The binder covered a largely helical surface of a bacterial HEPN domain protein, where exposed isoleucines, tyrosines and a proline lay among charged side chains and between two loops. The starting design, a 64-residue minibinder, met this surface with its second and third helices and the loops leading into them.

Target sequence: MQNNKEIVLEWIKRADNDELNIVSILKHKDGEPSLTCFLSQQMAEKYLKALLIFYENNYPRIHSLIKLLTLISKYSPDILKEIEEEIILIEPYYIETRYSEDILAESFSWEMAEKAYESAKRIKNLVLEKLK

Starting binder sequence: MTKKEEIEELVKKKVKKAEKKGDGDDDFTDIIVEVFKYMKRNNGSLDQEDVKFIARVLLRIAQQ

All structures and binding effects described here came from computation rather than experiment. Each variant was made by mutating the running best, initially the starting design, and was compared with it.

## Variant 1: D26E+L58R

D26E+L58R was predicted to impair binding severely. In the binder's loop, Asp26 had hydrogen-bonded to the backbone of target His63 and Ser64, whereas the longer Glu26 found no stable partner. On helix 3, Arg58 kept the leucine's contact with target Ile66 but brought a positive charge near target Lys67, which lost its salt bridge to binder Asp27. Either mutation could have contributed.

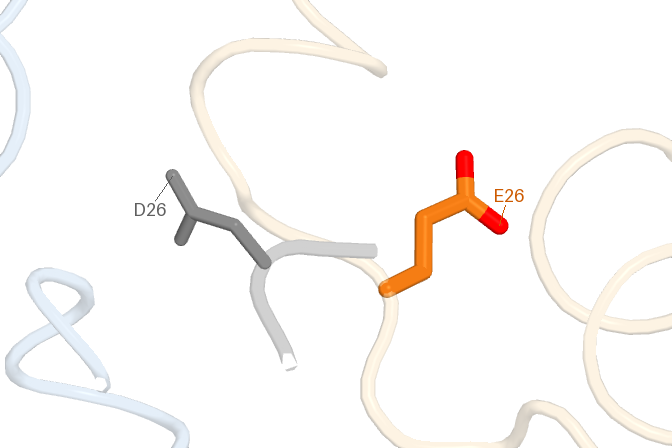
D26E with the old binder laid onto the new pose, the old side chain gray and the new orange; target residues, blue in close-ups, are too distant to appear. Here and below, any dashes link polar atoms that lie close in one sampled model; the text follows the consensus of the predictions, so the two can differ.

## Variant 2: D25W

D25W left predicted binding essentially unchanged and was not kept. This loop position only grazed the target, at Arg61 and Ile62 before and Lys67 afterwards. Binder Asp26 lost its contacts with target Ile62 and His63, perhaps offset by new packing from binder Thr29 and Phe36.

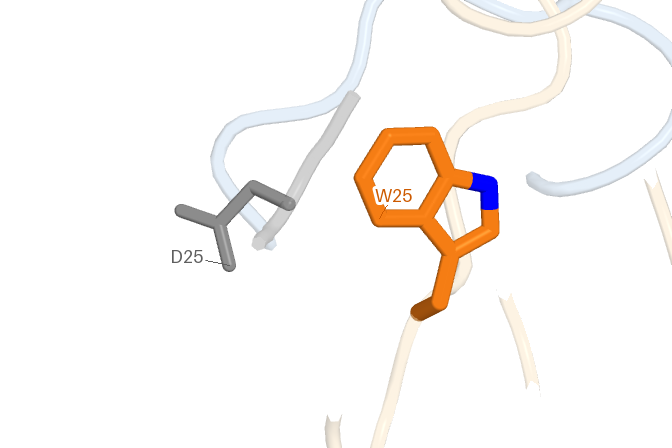
D25W with the old binder overlaid on the new pose and no target residue near enough to draw.

## Variant 3: F28A+L59A

The double mutation F28A+L59A was predicted to impair binding greatly. Binder Phe28 and Leu59 had converged on target Ile66 from helices 2 and 3, with Leu59 also reaching target Glu84 and Ile88. Removing so much nonpolar surface plausibly undermined the interface, but the variant could not be placed reliably, so its contacts remained unknown.

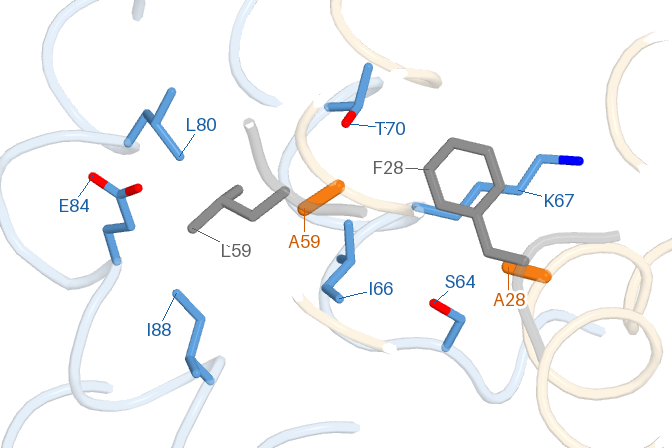
F28A+L59A with target residues including Ile66, Lys67, Glu84 and Ile88.

## Variant 4: Q48I

Q48I was predicted to improve binding and became the running best. Early in binder helix 3, Gln48 had hydrogen-bonded to target Glu96 and touched Leu104, Glu106 and Met112. Isoleucine gave up Glu96 and Met112 but gained target Pro92 and Tyr93, suggesting that nonpolar packing against these rings outweighed the lost hydrogen bond.

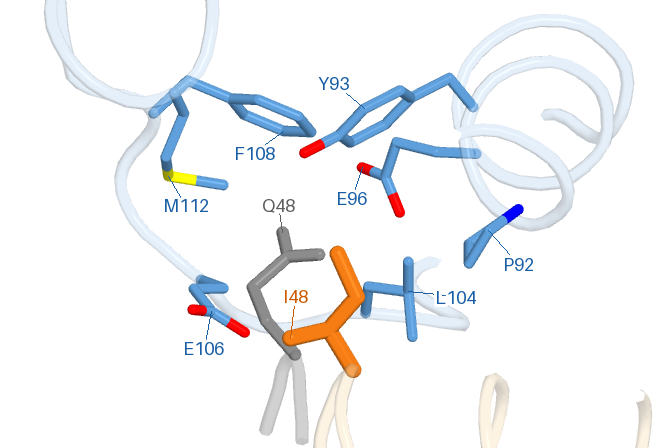
Q48I among target residues including Pro92, Tyr93, Glu96 and Leu104.

## Variant 5: D26H

D26H impaired predicted binding. Binder His26 only brushed target Lys67, while its neighbour Asp27 took over the hydrogen bonds to the target backbone at His63 and Ser64 and lost its own salt bridge to Lys67. One aspartate apparently could not fill both roles.

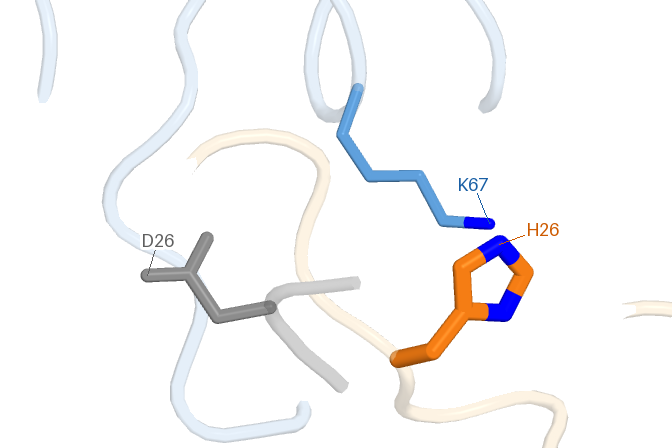
D26H beside target Lys67, with the old binder overlaid on the new pose.

## Variant 6: R56K

The mutation R56K was predicted to impair binding. On binder helix 3, Arg56 had formed salt bridges with target Glu84 and Glu85; lysine retained only the packing against target Ile88. Positive charge alone seemed insufficient, probably because arginine's longer, forked side chain reached the carboxylates more readily.

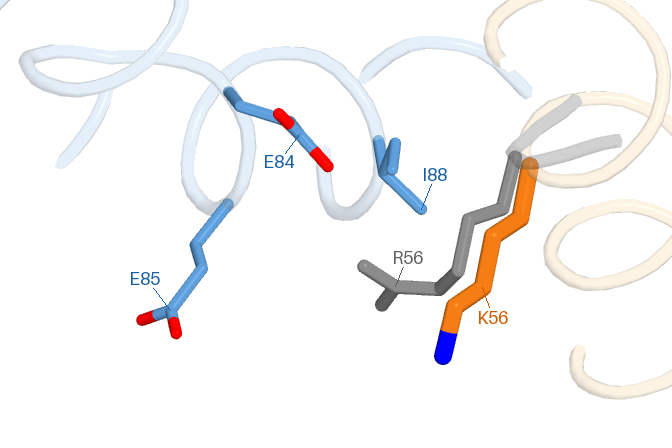
R56K with target Glu84, Glu85 and Ile88.

## Variant 7: F28Y+F36M

Together, F28Y+F36M were predicted to impair binding. On binder helix 2, Tyr28 lay against target Ile66 and Lys67 as phenylalanine had, while Met36 kept target Ile103 and exchanged Leu104 for Ile95. The added hydroxyl or the missing ring may have disturbed the fit, but their effects could not be separated.

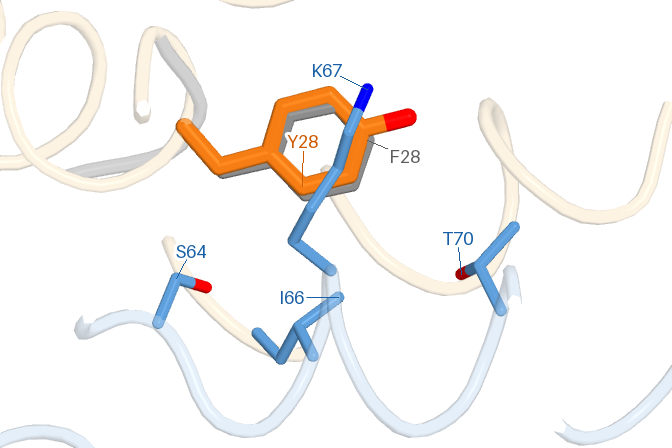
F28Y with target Ser64, Ile66, Lys67 and Thr70.

## Variant 8: A62R

A62R was predicted to impair binding sharply. Near the end of binder helix 3, alanine and arginine alike made only marginal contact with target Thr70. Distant interactions disappeared, including the hydrogen bond from binder Asp26 to target Ser64, but the local contacts did not explain so large an effect.

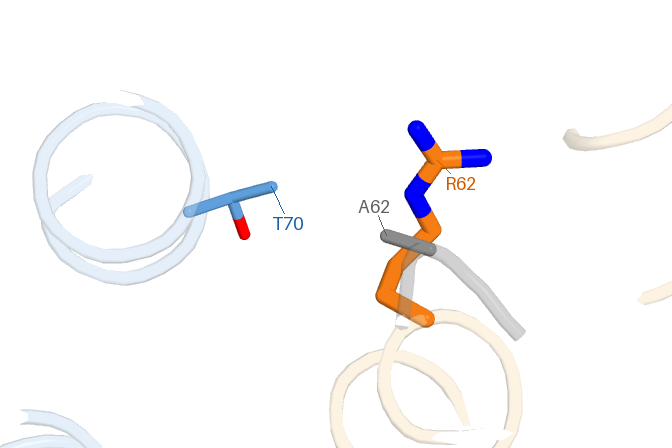
A62R beside target Thr70.

## Variant 9: D26S+I48R

Predicted binding was impaired by D26S+I48R. Binder Arg48 traded isoleucine's packing against target Pro92, Tyr93 and Leu104 for contacts that included salt bridges to Glu96 and Glu106. In the binder's loop, Ser26 lost the backbone hydrogen bonds, and Asp27 again left target Lys67 to supply them. That disruption may have outweighed the new salt bridges, although I48R was never examined alone.

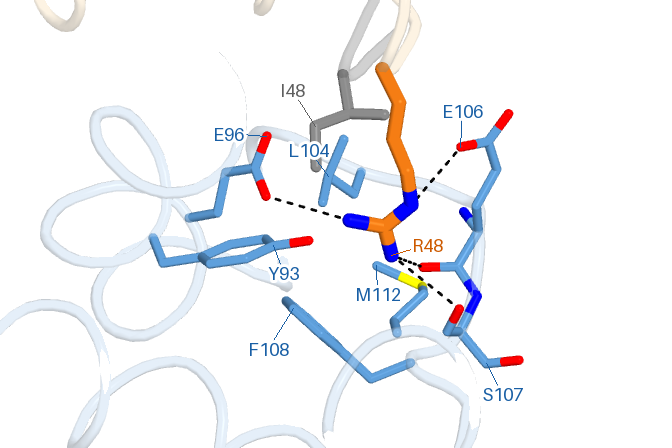
I48R with target residues including Tyr93, Glu96, Leu104 and Glu106.

## Variant 10: D25E+F28M

D25E+F28M was predicted to impair binding substantially. Binder Asp25 had rested against target Arg61 in the running best, a contact that became slight with glutamate. Binder Met28 still met target Ile66 and Lys67, though a flexible chain may have covered them less well than a flat ring. Neither mutation could be blamed individually.

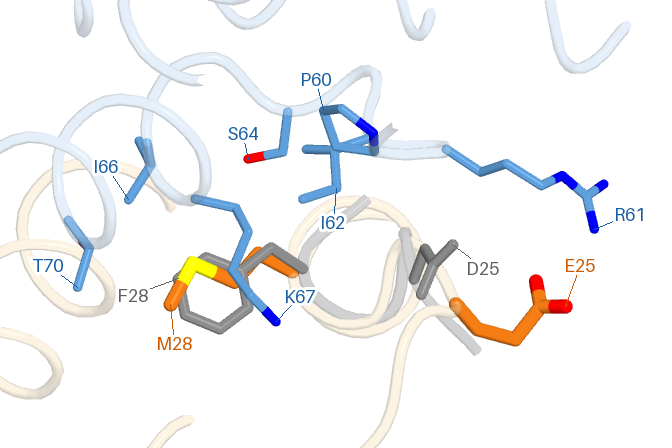
D25E+F28M with target residues including Arg61, Ile66 and Lys67.

## Variant 11: A62L

With A62L, predicted binding was greatly impaired. Binder Leu62 merely skimmed target Ile66 and Thr70, adding little to alanine's contact, and the salt bridge from binder Asp27 to target Lys67 was among the losses elsewhere. Since arginine had also fared badly here, size seemed a likelier cause than charge, though the contacts offered no clear mechanism.

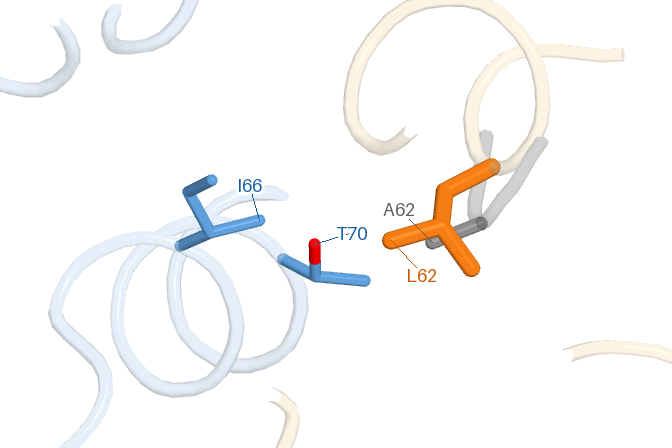
A62L with target Ile66 and Thr70.

## Variant 12: V33M+A55Y

The pair V33M+A55Y was predicted to impair binding severely. On binder helix 2, Met33 retained valine's partners, target Ile95 and Tyr99. On helix 3, Tyr55 extended beyond target Ile66 to Glu91 and Pro92, while binder Thr29, Ile32 and Phe36 each lost a contact. The bulky ring may have crowded helix 2, although a contribution from Met33 could not be excluded.

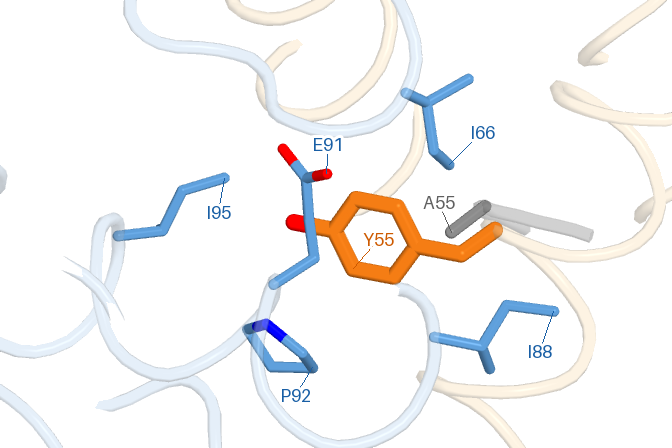
A55Y with target Ile66, Ile88, Glu91, Pro92 and Ile95.

## Variant 13: D27A+F36I

D27A+F36I strongly impaired predicted binding. At the start of binder helix 2, Ala27 could not form the aspartate's salt bridge to target Lys67. Further along, Ile36 kept target Ile103 but no longer reached Leu104. Both the lost charge pair and the smaller nonpolar side chain were plausible causes.

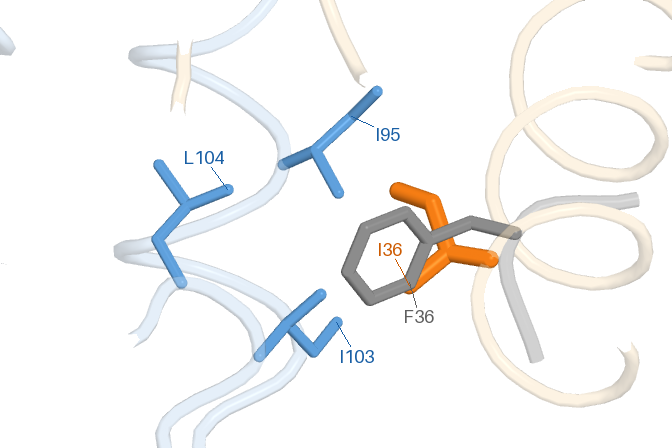
F36I with target Ile95, Ile103 and Leu104.

## Variant 14: D26E

On its own, D26E was predicted to impair binding. Binder Glu26 ceded the hydrogen bonds with target His63 and Ser64 to binder Asp27, which lost its salt bridge. Because charge was conserved, the extra methylene probably misplaced the carboxylate. The penalty was smaller than in variant 1, hinting that L58R had added harm, although the parent designs differed.

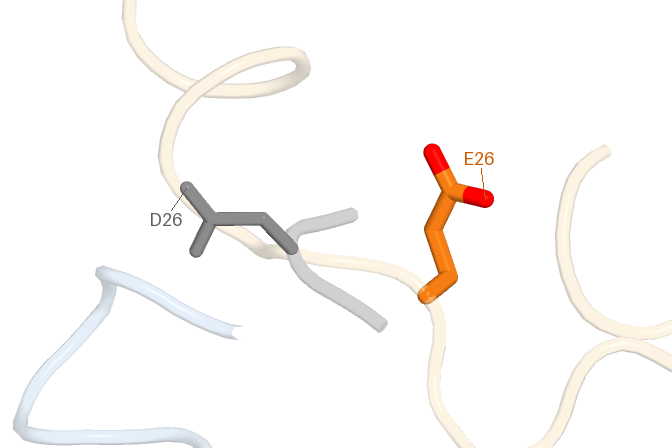
D26E with the old binder overlaid on the new pose and no target residue within drawing range.

## Variant 15: D26N

D26N was predicted to impair binding. Although similar to aspartate in size, binder Asn26 lost the hydrogen bonds to the target backbone and scarcely met target Lys67. Taken with the other substitutions here, this suggested that the site favored both a short side chain and a negative charge, a combination well suited to accepting bonds from backbone amides.

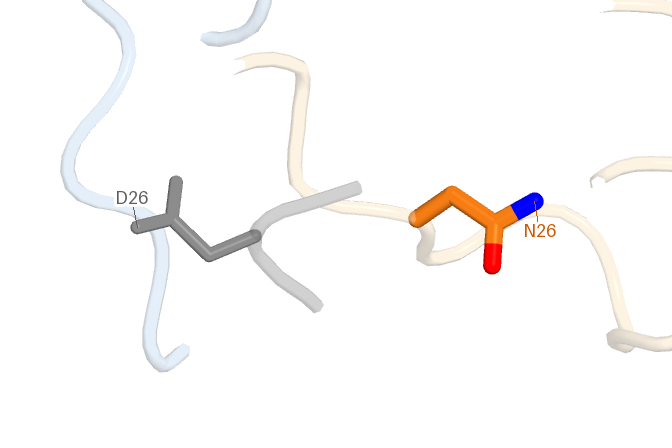
D26N with the old binder overlaid on the new pose and no target residue close enough to show.

## Variant 16: K37E

The charge reversal K37E had no appreciable effect on predicted binding and was not carried forward. On binder helix 2, Lys37 had no persistent partner in the running best, and glutamate only grazed target Tyr99, consistent with a peripheral position tolerant of either charge.

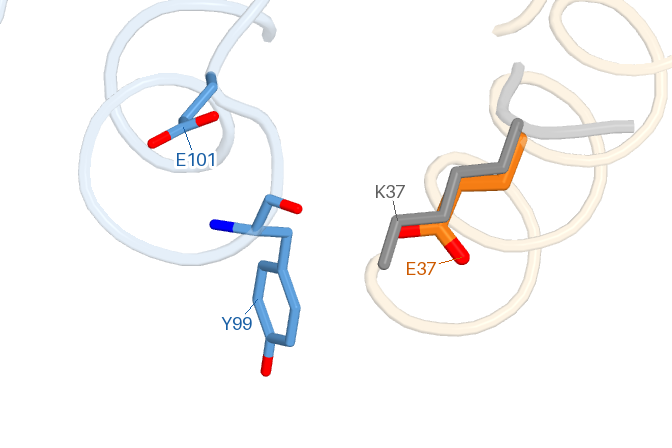
K37E with target Tyr99 and Glu101.

## Variant 17: T29I+K52Q

T29I+K52Q was predicted to improve binding and became the running best. On binder helix 2, Thr29 had contacted only target Tyr94, whereas isoleucine also reached Ser64, Ile95 and Tyr99. On helix 3, Gln52 kept lysine's packing against target Ile88 and Leu89, adding Pro92 and a hydrogen bond to the Leu89 backbone. These gains apparently outweighed the loss of a hydrogen bond to target Ser64 and a salt bridge to Glu84, but neither mutation could be credited alone.

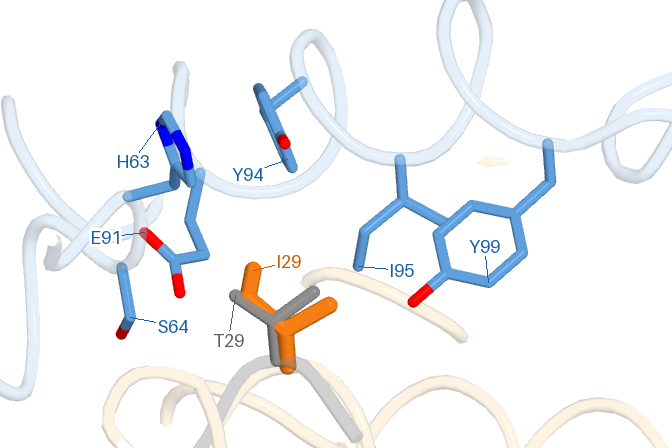
T29I with target residues including Ser64, Tyr94, Ile95 and Tyr99.

## The final design and the target's preferences

The best design overall was variant 17, which carried T29I+Q48I+K52Q. It had a confidently modelled interface and was predicted to bind better than the starting design.

Final binder sequence: MTKKEEIEELVKKKVKKAEKKGDGDDDFIDIIVEVFKYMKRNNGSLDIEDVQFIARVLLRIAQQ

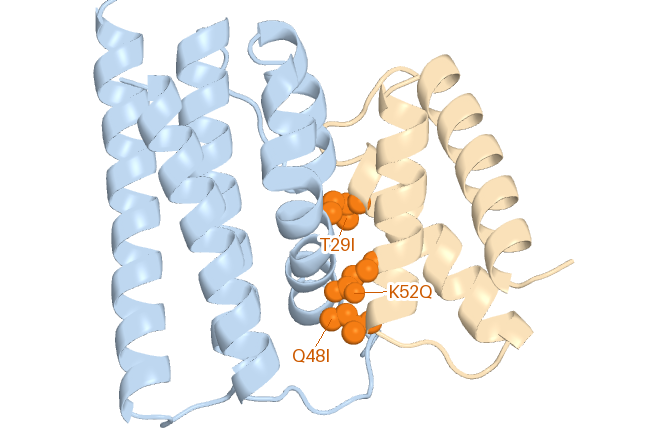
The final complex, with the target pale blue, the binder pale orange and the side chains changed by T29I+Q48I+K52Q as orange spheres.

The predictions favored a broad nonpolar face on the binder: Phe28 and Leu59 around target Ile66; Ile29, Ile32 and Val33 over target Ile95; Phe36 against target Ile103 and Leu104; and Ile48 beside target Pro92 and Tyr93. They also favored polar side chains of particular reach, with binder Asp26 and Gln52 bonding to the target backbone, Asp27 pairing with target Lys67, and Arg56 with target Glu85. Support for several of these choices came only from paired mutations or modelled contacts.

The predictions disfavored replacing binder Asp26, shortening Arg56 to lysine or enlarging Ala62. Less directly, they argued against replacing either interface phenylalanine, adding bulk at binder position 55 or placing a positive charge beside target Lys67.